User: My starting design is a nanobody against NAD(P)H azoreductase from Amycolatopsis sp. CA-230715. How does it sit?

Target: MRPGAFAYNTIRLWGETIRRESVVRSPYGDARIAPMHEADIAAVAVTALLDDGHAGAKYVLTGPESLSQREQVEIIGKATGRTIRFEELTEEQAERDGVPTMPLDYLRSAVGAPAEILPTIAEVTGRPARTFAEWAEDHAGDFR

Nanobody: EVQLVESGGGLVQAGGSLRLSCVASGIDFGLLGMAWYRQPPGNERDWVATIIGDVLEYADSVKGRFTVSRDNAKNTLYLQMNSLEPEDTATYYCWDLFEDIWGQGTLVTVSS

In silico complex, binder last:
């Protein structure tokens, strides 16, 4: 499986500052990705293990929605009942302050167009891919 | 470039415990999807455990005895192995599902 953006990454990147300050600080607030729920990734992985005759095949996975980082923060806010500020940084500010981010070249390339949406999770698992809002509800406790 | 390095293997008596570590470097997206596999001497590589986000899965042969955990601050995946049996003797590998890379392995020998 090739990495897409896991919704789970937002806990590592944003969890501490959301819990402590109700804020996310990041460059490229308008960068768009298609976040994936880890349960969908696990279901695809289980299918690949059971279908050992597909050894070496790689699934290219995306979540079901093109969302900016700002939109993701807003959805987490709704799930937690918190108003979470998004503070836009430059790359220089993020590097200087040691702010955890997705790779900067990845974020930079994700500005200006919708993220690609693929049907792969649904095709492999037989179920619609879970939304980021569903993910945020499942993980609201990680941001409180 | 992603690299995985396993450590913590060695010789242990049956009933004993070991903790294996897999340190990742060069990762772009964190330790999101990782697995442990093992290769007993003269046999094929067998799946042991998978961790994807918070979702954990274990092979039946190790359930209740082995535990996977992760320390994202150190980019380290752990395999805690308790109640070891001679059948657990193998080279243990960590695997990154998304980069499709393996470590070089760490040998665990469980003596009777």
């Amino acid at each position: 499986m090739r990495p897409g953006a896991f919704a789970y990454n937002t806990i590592r990147l944003w969890g501490e500052t959301i819990r402590r300050e109700s804020v996310v600080r990041s460059p490229y607030g308008d960068a768009r990705i298609a976040p994936m729920h880890e349960a969908d990734i696990a279901a695809v992985a289980v299918t690949a293990l059971l279908d050992d005759g597909h050894a070496g095949a790689k699934y290219v996975l995306t979540g079901p929605e093109s969302l900016s980082q700002r939109e993701q923060v807003e959805i987490i806010g709704k799930a937690t009942g918190r108003t979470i500020r998004f503070e836009e940084l430059t790359e220089e500010q993020a590097e200087r302050d040691g702010v955890p981010t997705m790779p900067l070249d990845y974020l930079r390339s994700a500005v200006g167009a919708p993220a690609e949406i693929l049907p792969t999770i649904a095709e492999v698992t037989g179920r619609p891919a879970r939304t980021f809002a569903e993910w945020a509800e499942d993980h609201a406790g990680d941001f409180r | 470039e992603v690299q995985l390095v396993e450590s913590g293997g060695g010789l242990v008596q049956a009933g004993g415990s070991l903790r294996l570590s897999c340190v990742a470097s060069g990762i772009d997206f964190g330790l999101l999807g990782m697995a442990w596999y093992r290769q007993p001497p003269g046999n094929e590589r067998d799946w042991v455990a998978t961790i994807i986000g918070d979702v954990l899965e274990y092979a039946d042969s190790v359930k209740g005895r082995f535990t996977v955990s992760r320390d994202n601050a150190k980019n380290t995946l752990y395999l805690q192995m308790n109640s070891l049996e001679p059948e657990d003797t193998a080279t243990y590998y960590c695997w990154d599902l998304f980069e499709d890379i393996w470590g070089q392995g760490t040998l665990v020998t469980v003596s009777s």

Model: The structures and binding effects here are inferred by computation, not observed. Numbering is sequential along each chain, with no antibody scheme, and residues are the nanobody's unless marked as the target's.

In CDR1, Asp28 and Phe29 lie near target Pro103, and Leu32 meets target Phe6. In CDR2, Ile52 and Val55 rest against target Glu38 and Ala42, while Asp54 hydrogen-bonds to target Tyr8. CDR3's Leu97 and Phe98 cover target Met1, Pro3 and Phe6, and framework Trp47 touches target Leu49.

User: Is Leu97 to Met worth synthesizing for tighter binding?

Model: Probably not; predicted binding looks unchanged. Leucine touches target Met1, whereas the more flexible methionine finds no steady partner. The starting design stays.

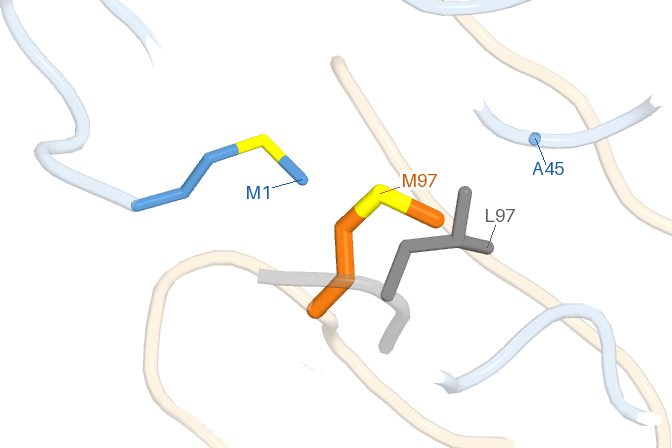
Leu97 to Met, with the old side chain gray, the new one orange, and target Met1 and Ala45 blue. The close-ups each come from a single predicted structure, whose polar contacts are dashed; the discussion ignores those that don't recur across predictions.

User: Would Phe29 to Tyr, Val55 to Ile, Leu97 to Met and Phe98 to Ile together outcompete the starting design?

Model: Yes, the predictions suggest so, and all four carry forward. Position 29 leaves target Met102 and Pro103 for target Pro3, and both it and Asp28 gain backbone hydrogen bonds to target Arg12. The larger Ile55 adds target Ala39, Met97 touches target Met1, and Ile98 adds target Met1 and Arg2. Broader packing may help, but no single edit can take the credit.

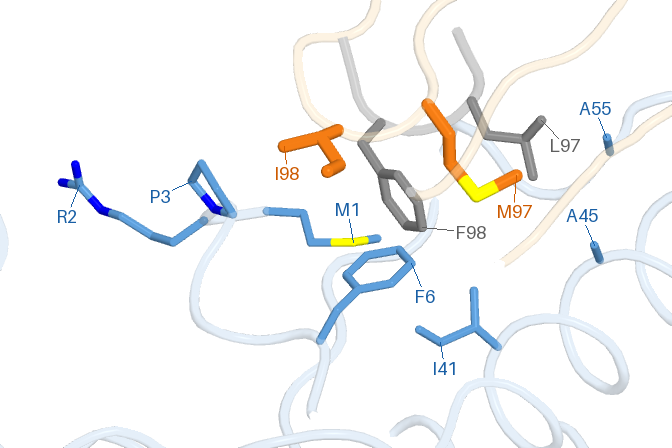
Phe98 to Ile and Leu97 to Met, near target Met1, Arg2, Pro3 and Phe6.

User: Can Tyr29 to Phe with Asp54 to Asn out-bind the best design so far?

Model: No, it is predicted to fall short, and its placement is uncertain. The edits remove Tyr29's hydroxyl and the charge of Asp54, which hydrogen-bonds to target Tyr8. Either loss could matter.

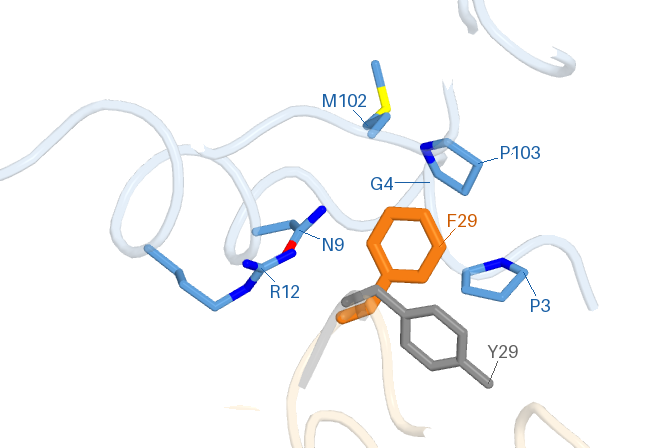
Tyr29 to Phe, with target Pro3, Arg12, Met102 and Pro103.

User: What's the verdict on Tyr29 to Asp, Leu32 to Gly, Gly33 to Asp and Ile98 to Phe?

Model: Unfavorable, with far weaker predicted binding and no reliable pose. Tyr29, Leu32 and Ile98 together cover target Pro3 and Phe6, so stripping two of those side chains and adding acids plausibly spoils a nonpolar patch.

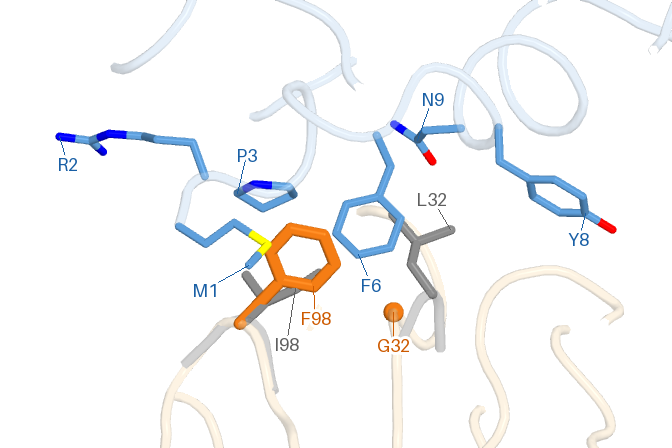
Ile98 to Phe and Leu32 to Gly, laid onto the earlier pose beside target Pro3, Phe6 and Asn9.

User: Is Glu99 to Asn expected to increase affinity?

Model: No; a decrease is expected. Glu99 has no stable target partner and the variant cannot be placed reliably, so contacts don't explain this.

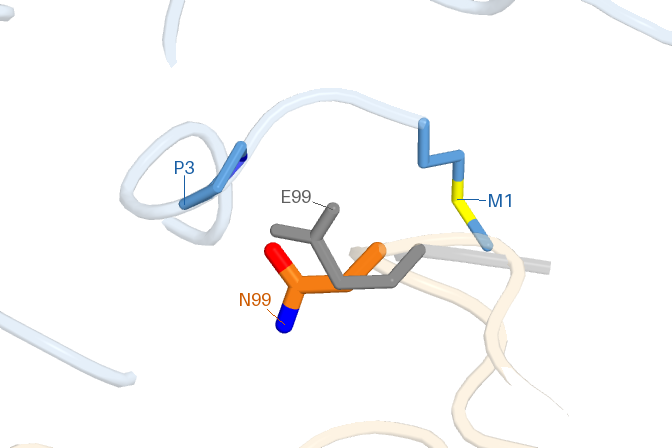
Glu99 to Asn, with target Met1 and Pro3.

User: Does the nanobody bind better with Leu32 to Asp?

Model: No, worse, by prediction. Leu32 lies against target Phe6 and Asn9. The new pose is uncertain, but a short, charged side chain is probably a poor partner for that aromatic ring.

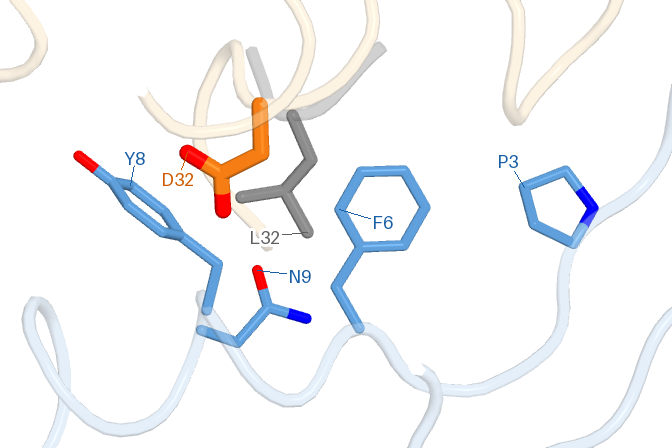
Leu32 to Asp, beside target Phe6 and Asn9.

User: Is a variant with Tyr29 to Gly, Ile52 to Met, Asp54 to Gln and Asp100 to Ser worth making?

Model: No, it is predicted to bind far worse, with no dependable pose. It removes the ring against target Pro3, reshapes the side chain against target Glu38, Ile41 and Ala42, and replaces a partner of target Tyr8. Asp100 only grazes target Ala57. This round cannot separate the effects.

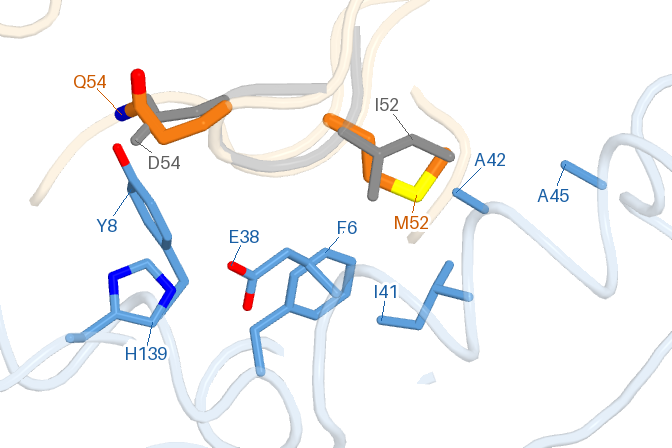
Ile52 to Met and Asp54 to Gln, laid onto the earlier pose near target Tyr8, Glu38 and Ile41.

User: Would Gly30 to His outcompete the best design so far?

Model: No, it is expected to lose. Gly30 just brushes target Arg12. Histidine might crowd that spot or restrict the loop's shape, though no trustworthy pose shows how.

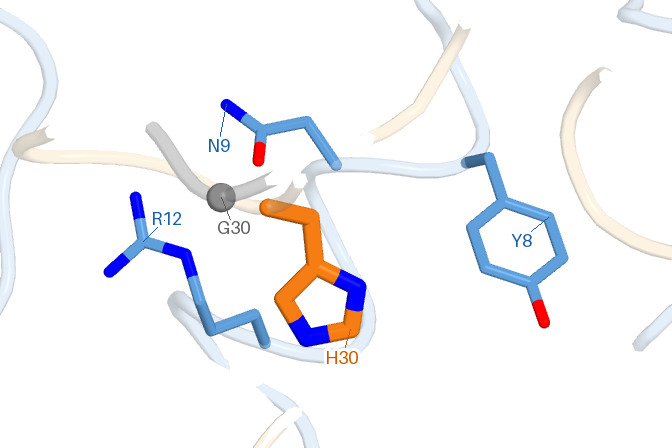
Gly30 to His, with target Tyr8, Asn9 and Arg12.

User: Can Ile52 to Leu with Gly53 to Leu out-bind the best design so far?

Model: No, it falls far short in the predictions, and its position is unresolved. Ile52 sits on the target helix bearing Glu38 and Ile41, while Gly53 skims target Tyr8 and Glu38. Shifted branching and added bulk could each disturb that fit.

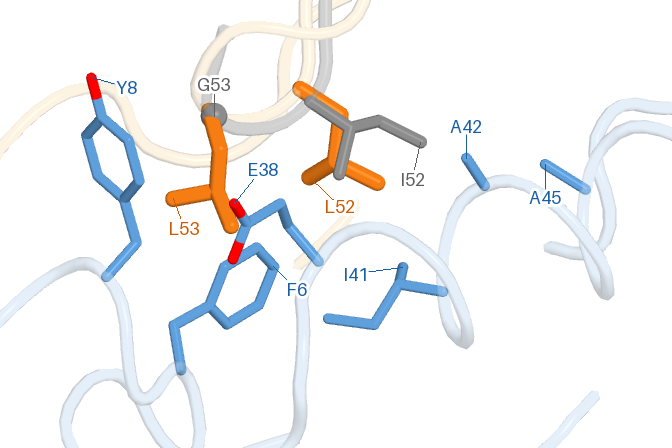
Ile52 to Leu and Gly53 to Leu, laid onto the earlier pose by target Tyr8, Glu38 and Ile41.

User: What's the verdict on Gly53 to Trp alone?

Model: Unfavorable: computed binding is far weaker, and no convincing pose emerges. There may be too little room beside target Tyr8 and Glu38, or the loop may need glycine's backbone freedom.

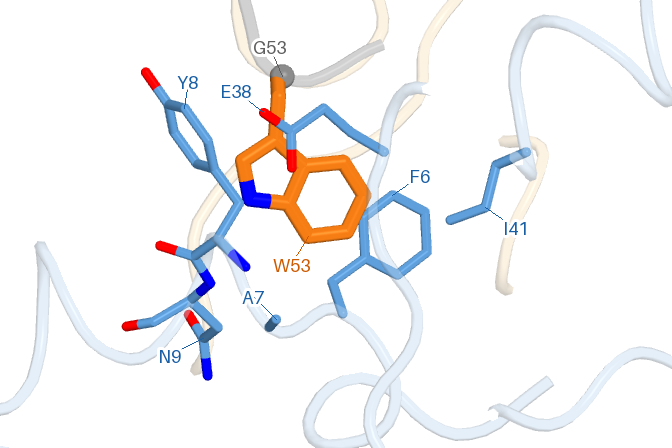
Gly53 to Trp, laid onto the earlier pose near target Phe6, Tyr8 and Glu38.

User: Are Ile52 to Val and Glu57 to Leu together expected to increase affinity?

Model: Yes, an increase is expected, and both are kept. The smaller Val52 retains target Glu38 and Ile41 and trades target Ala42 for Phe6. Leu57 reaches target Val46, where glutamate has no lasting contact. Nonpolar side chains plausibly suit this helix face, though either edit could drive the gain.

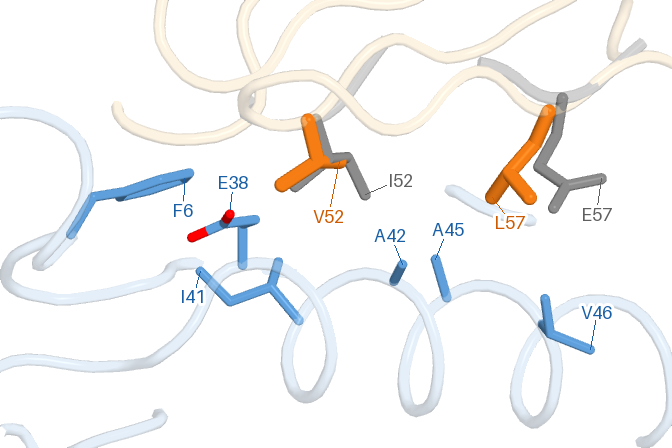
Ile52 to Val and Glu57 to Leu, with target Phe6, Glu38, Ile41 and Val46.

User: Does it bind better with Thr50 to Leu?

Model: Yes, better, as modelled, so Leu50 stays. Threonine makes no steady contact, while leucine lightly touches target Ala45 and Leu57 loses its packing against target Val46. A more hydrophobic surface may help, but these contacts hardly explain the gain.

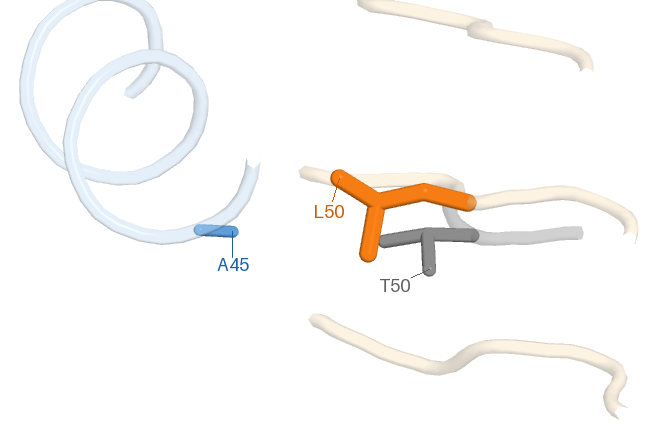
Thr50 to Leu, beside target Ala45.

User: Is Gly53 to Met with Ile98 to Trp worth synthesizing?

Model: No, weaker binding is predicted. Met53 gains packing against target Phe6, Tyr8 and Glu38, but Trp98, while touching target Met1 and Phe6, loses Ile98's backbone hydrogen bond to target Met1 and its contact with target Pro3. Leu32 also loses target Asn9, and Val52 trades target Glu38 for Ala42. The added bulk seems to cost more than it brings.

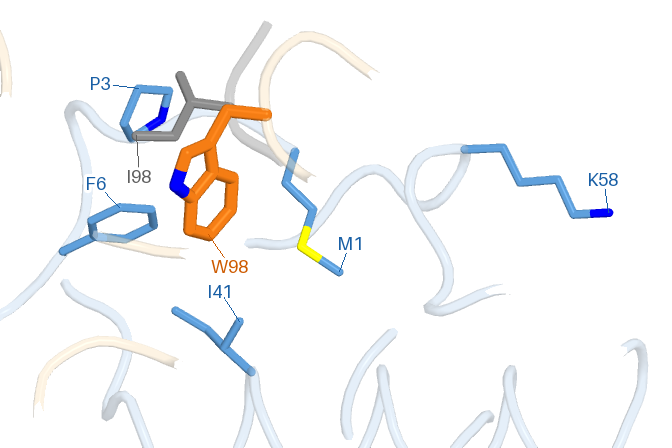
Ile98 to Trp, with target Met1, Pro3 and Phe6.

User: Would Gly33 to Thr outcompete the best design so far?

Model: No, the prediction is that it would lose. Glycine grazes target Phe6, and threonine adds only a faint touch of target Ile41. Tyr29 gains target Pro103 and Val52 gains target Ala42, while Leu32 loses target Asn9. The side chain may nudge CDR1 into a poorer position.

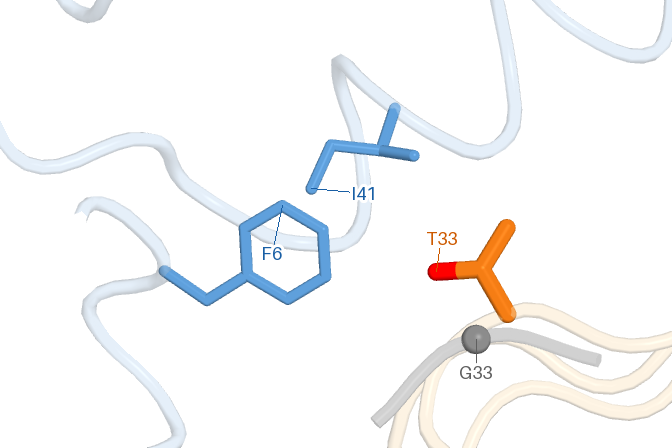
Gly33 to Thr, near target Phe6 and Ile41.

User: Can Asp28 to Ala with Asp100 to Glu out-bind the best design so far?

Model: Yes, it is predicted to, and both edits carry forward. At this stage Asp28 only brushes target Arg12, and Ala28 restores the backbone hydrogen bond, which needs no acidic side chain. Position 100 shifts a glancing contact from target Lys58 to Ala57. The hydrogen bond is a plausible cause, but neither edit is tested alone.

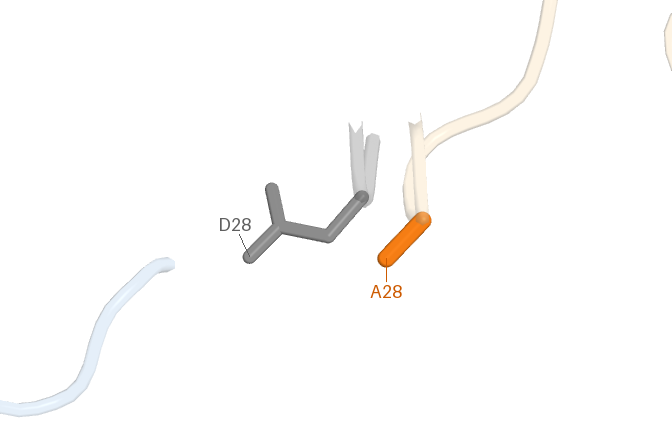
Asp28 to Ala, with no target residue close enough to be drawn.

User: What's the verdict on Leu32 to Arg, Gly33 to Phe, Asp54 to Lys and Leu57 to Val?

Model: Unfavorable, with far weaker binding expected and no credible pose. Leu32 covers target Pro3, Phe6 and Asn9, so charge there and bulk next door probably fit badly. Asp54 touches target Tyr8, and Leu57 skims target Ala42 and Val46. Lys54 might ease repulsion from target Glu38, but this round masks any benefit.

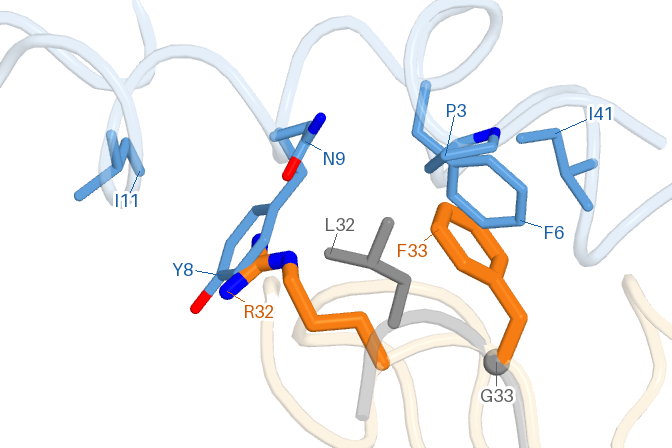
Leu32 to Arg and Gly33 to Phe, laid onto the earlier pose by target Pro3, Phe6 and Asn9.

User: Which design comes out best, and what does this target want?

Model: The best carries Ala28, Tyr29, Leu50, Val52, Ile55, Leu57, Met97, Ile98 and Glu100, and is predicted to bind far better than the start.

Its sequence: EVQLVESGGGLVQAGGSLRLSCVASGIAYGLLGMAWYRQPPGNERDWVALIVGDILLYADSVKGRFTVSRDNAKNTLYLQMNSLEPEDTATYYCWDMIEEIWGQGTLVTVSS

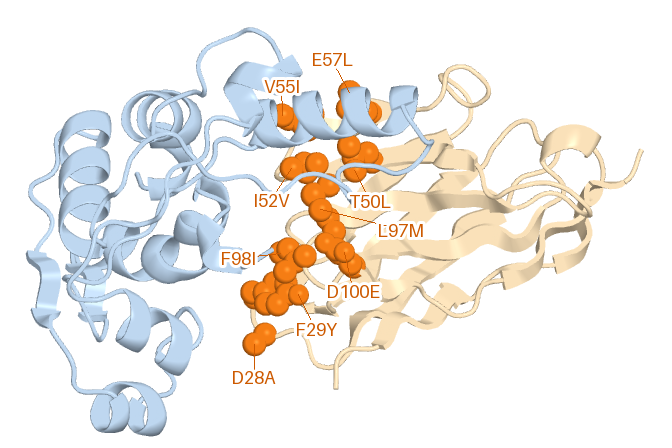
The final complex, with the target pale blue, the nanobody pale orange and side chains that differ from the start as orange spheres.

The predictions favor mostly nonpolar coverage of two neighboring patches. Tyr29 and the medium-sized Leu32, Met97 and Ile98 cover target Met1, Pro3 and Phe6. Branched Val52 and Ile55 fit the target helix around Glu38 to Ala42, with leucines at 50 and 57 along the edge.

Backbone hydrogen bonds link positions 28 and 29 to target Arg12, and 98 to target Met1. The unchanged polar residues Asp54 and Arg70 meet target Tyr8, while aromatic Tyr37, Trp47, Trp95 and Trp102, never edited, cover target Leu49, His54 and Ala55.

The predictions also favor keeping Glu99 and the glycines at 30, 33 and 53, and avoiding charge at 32. Aromatics at 98 and replacements for Asp54 look unpromising, though they are judged only alongside other edits. Extra contacts from a larger side chain do not by themselves mean better predicted binding.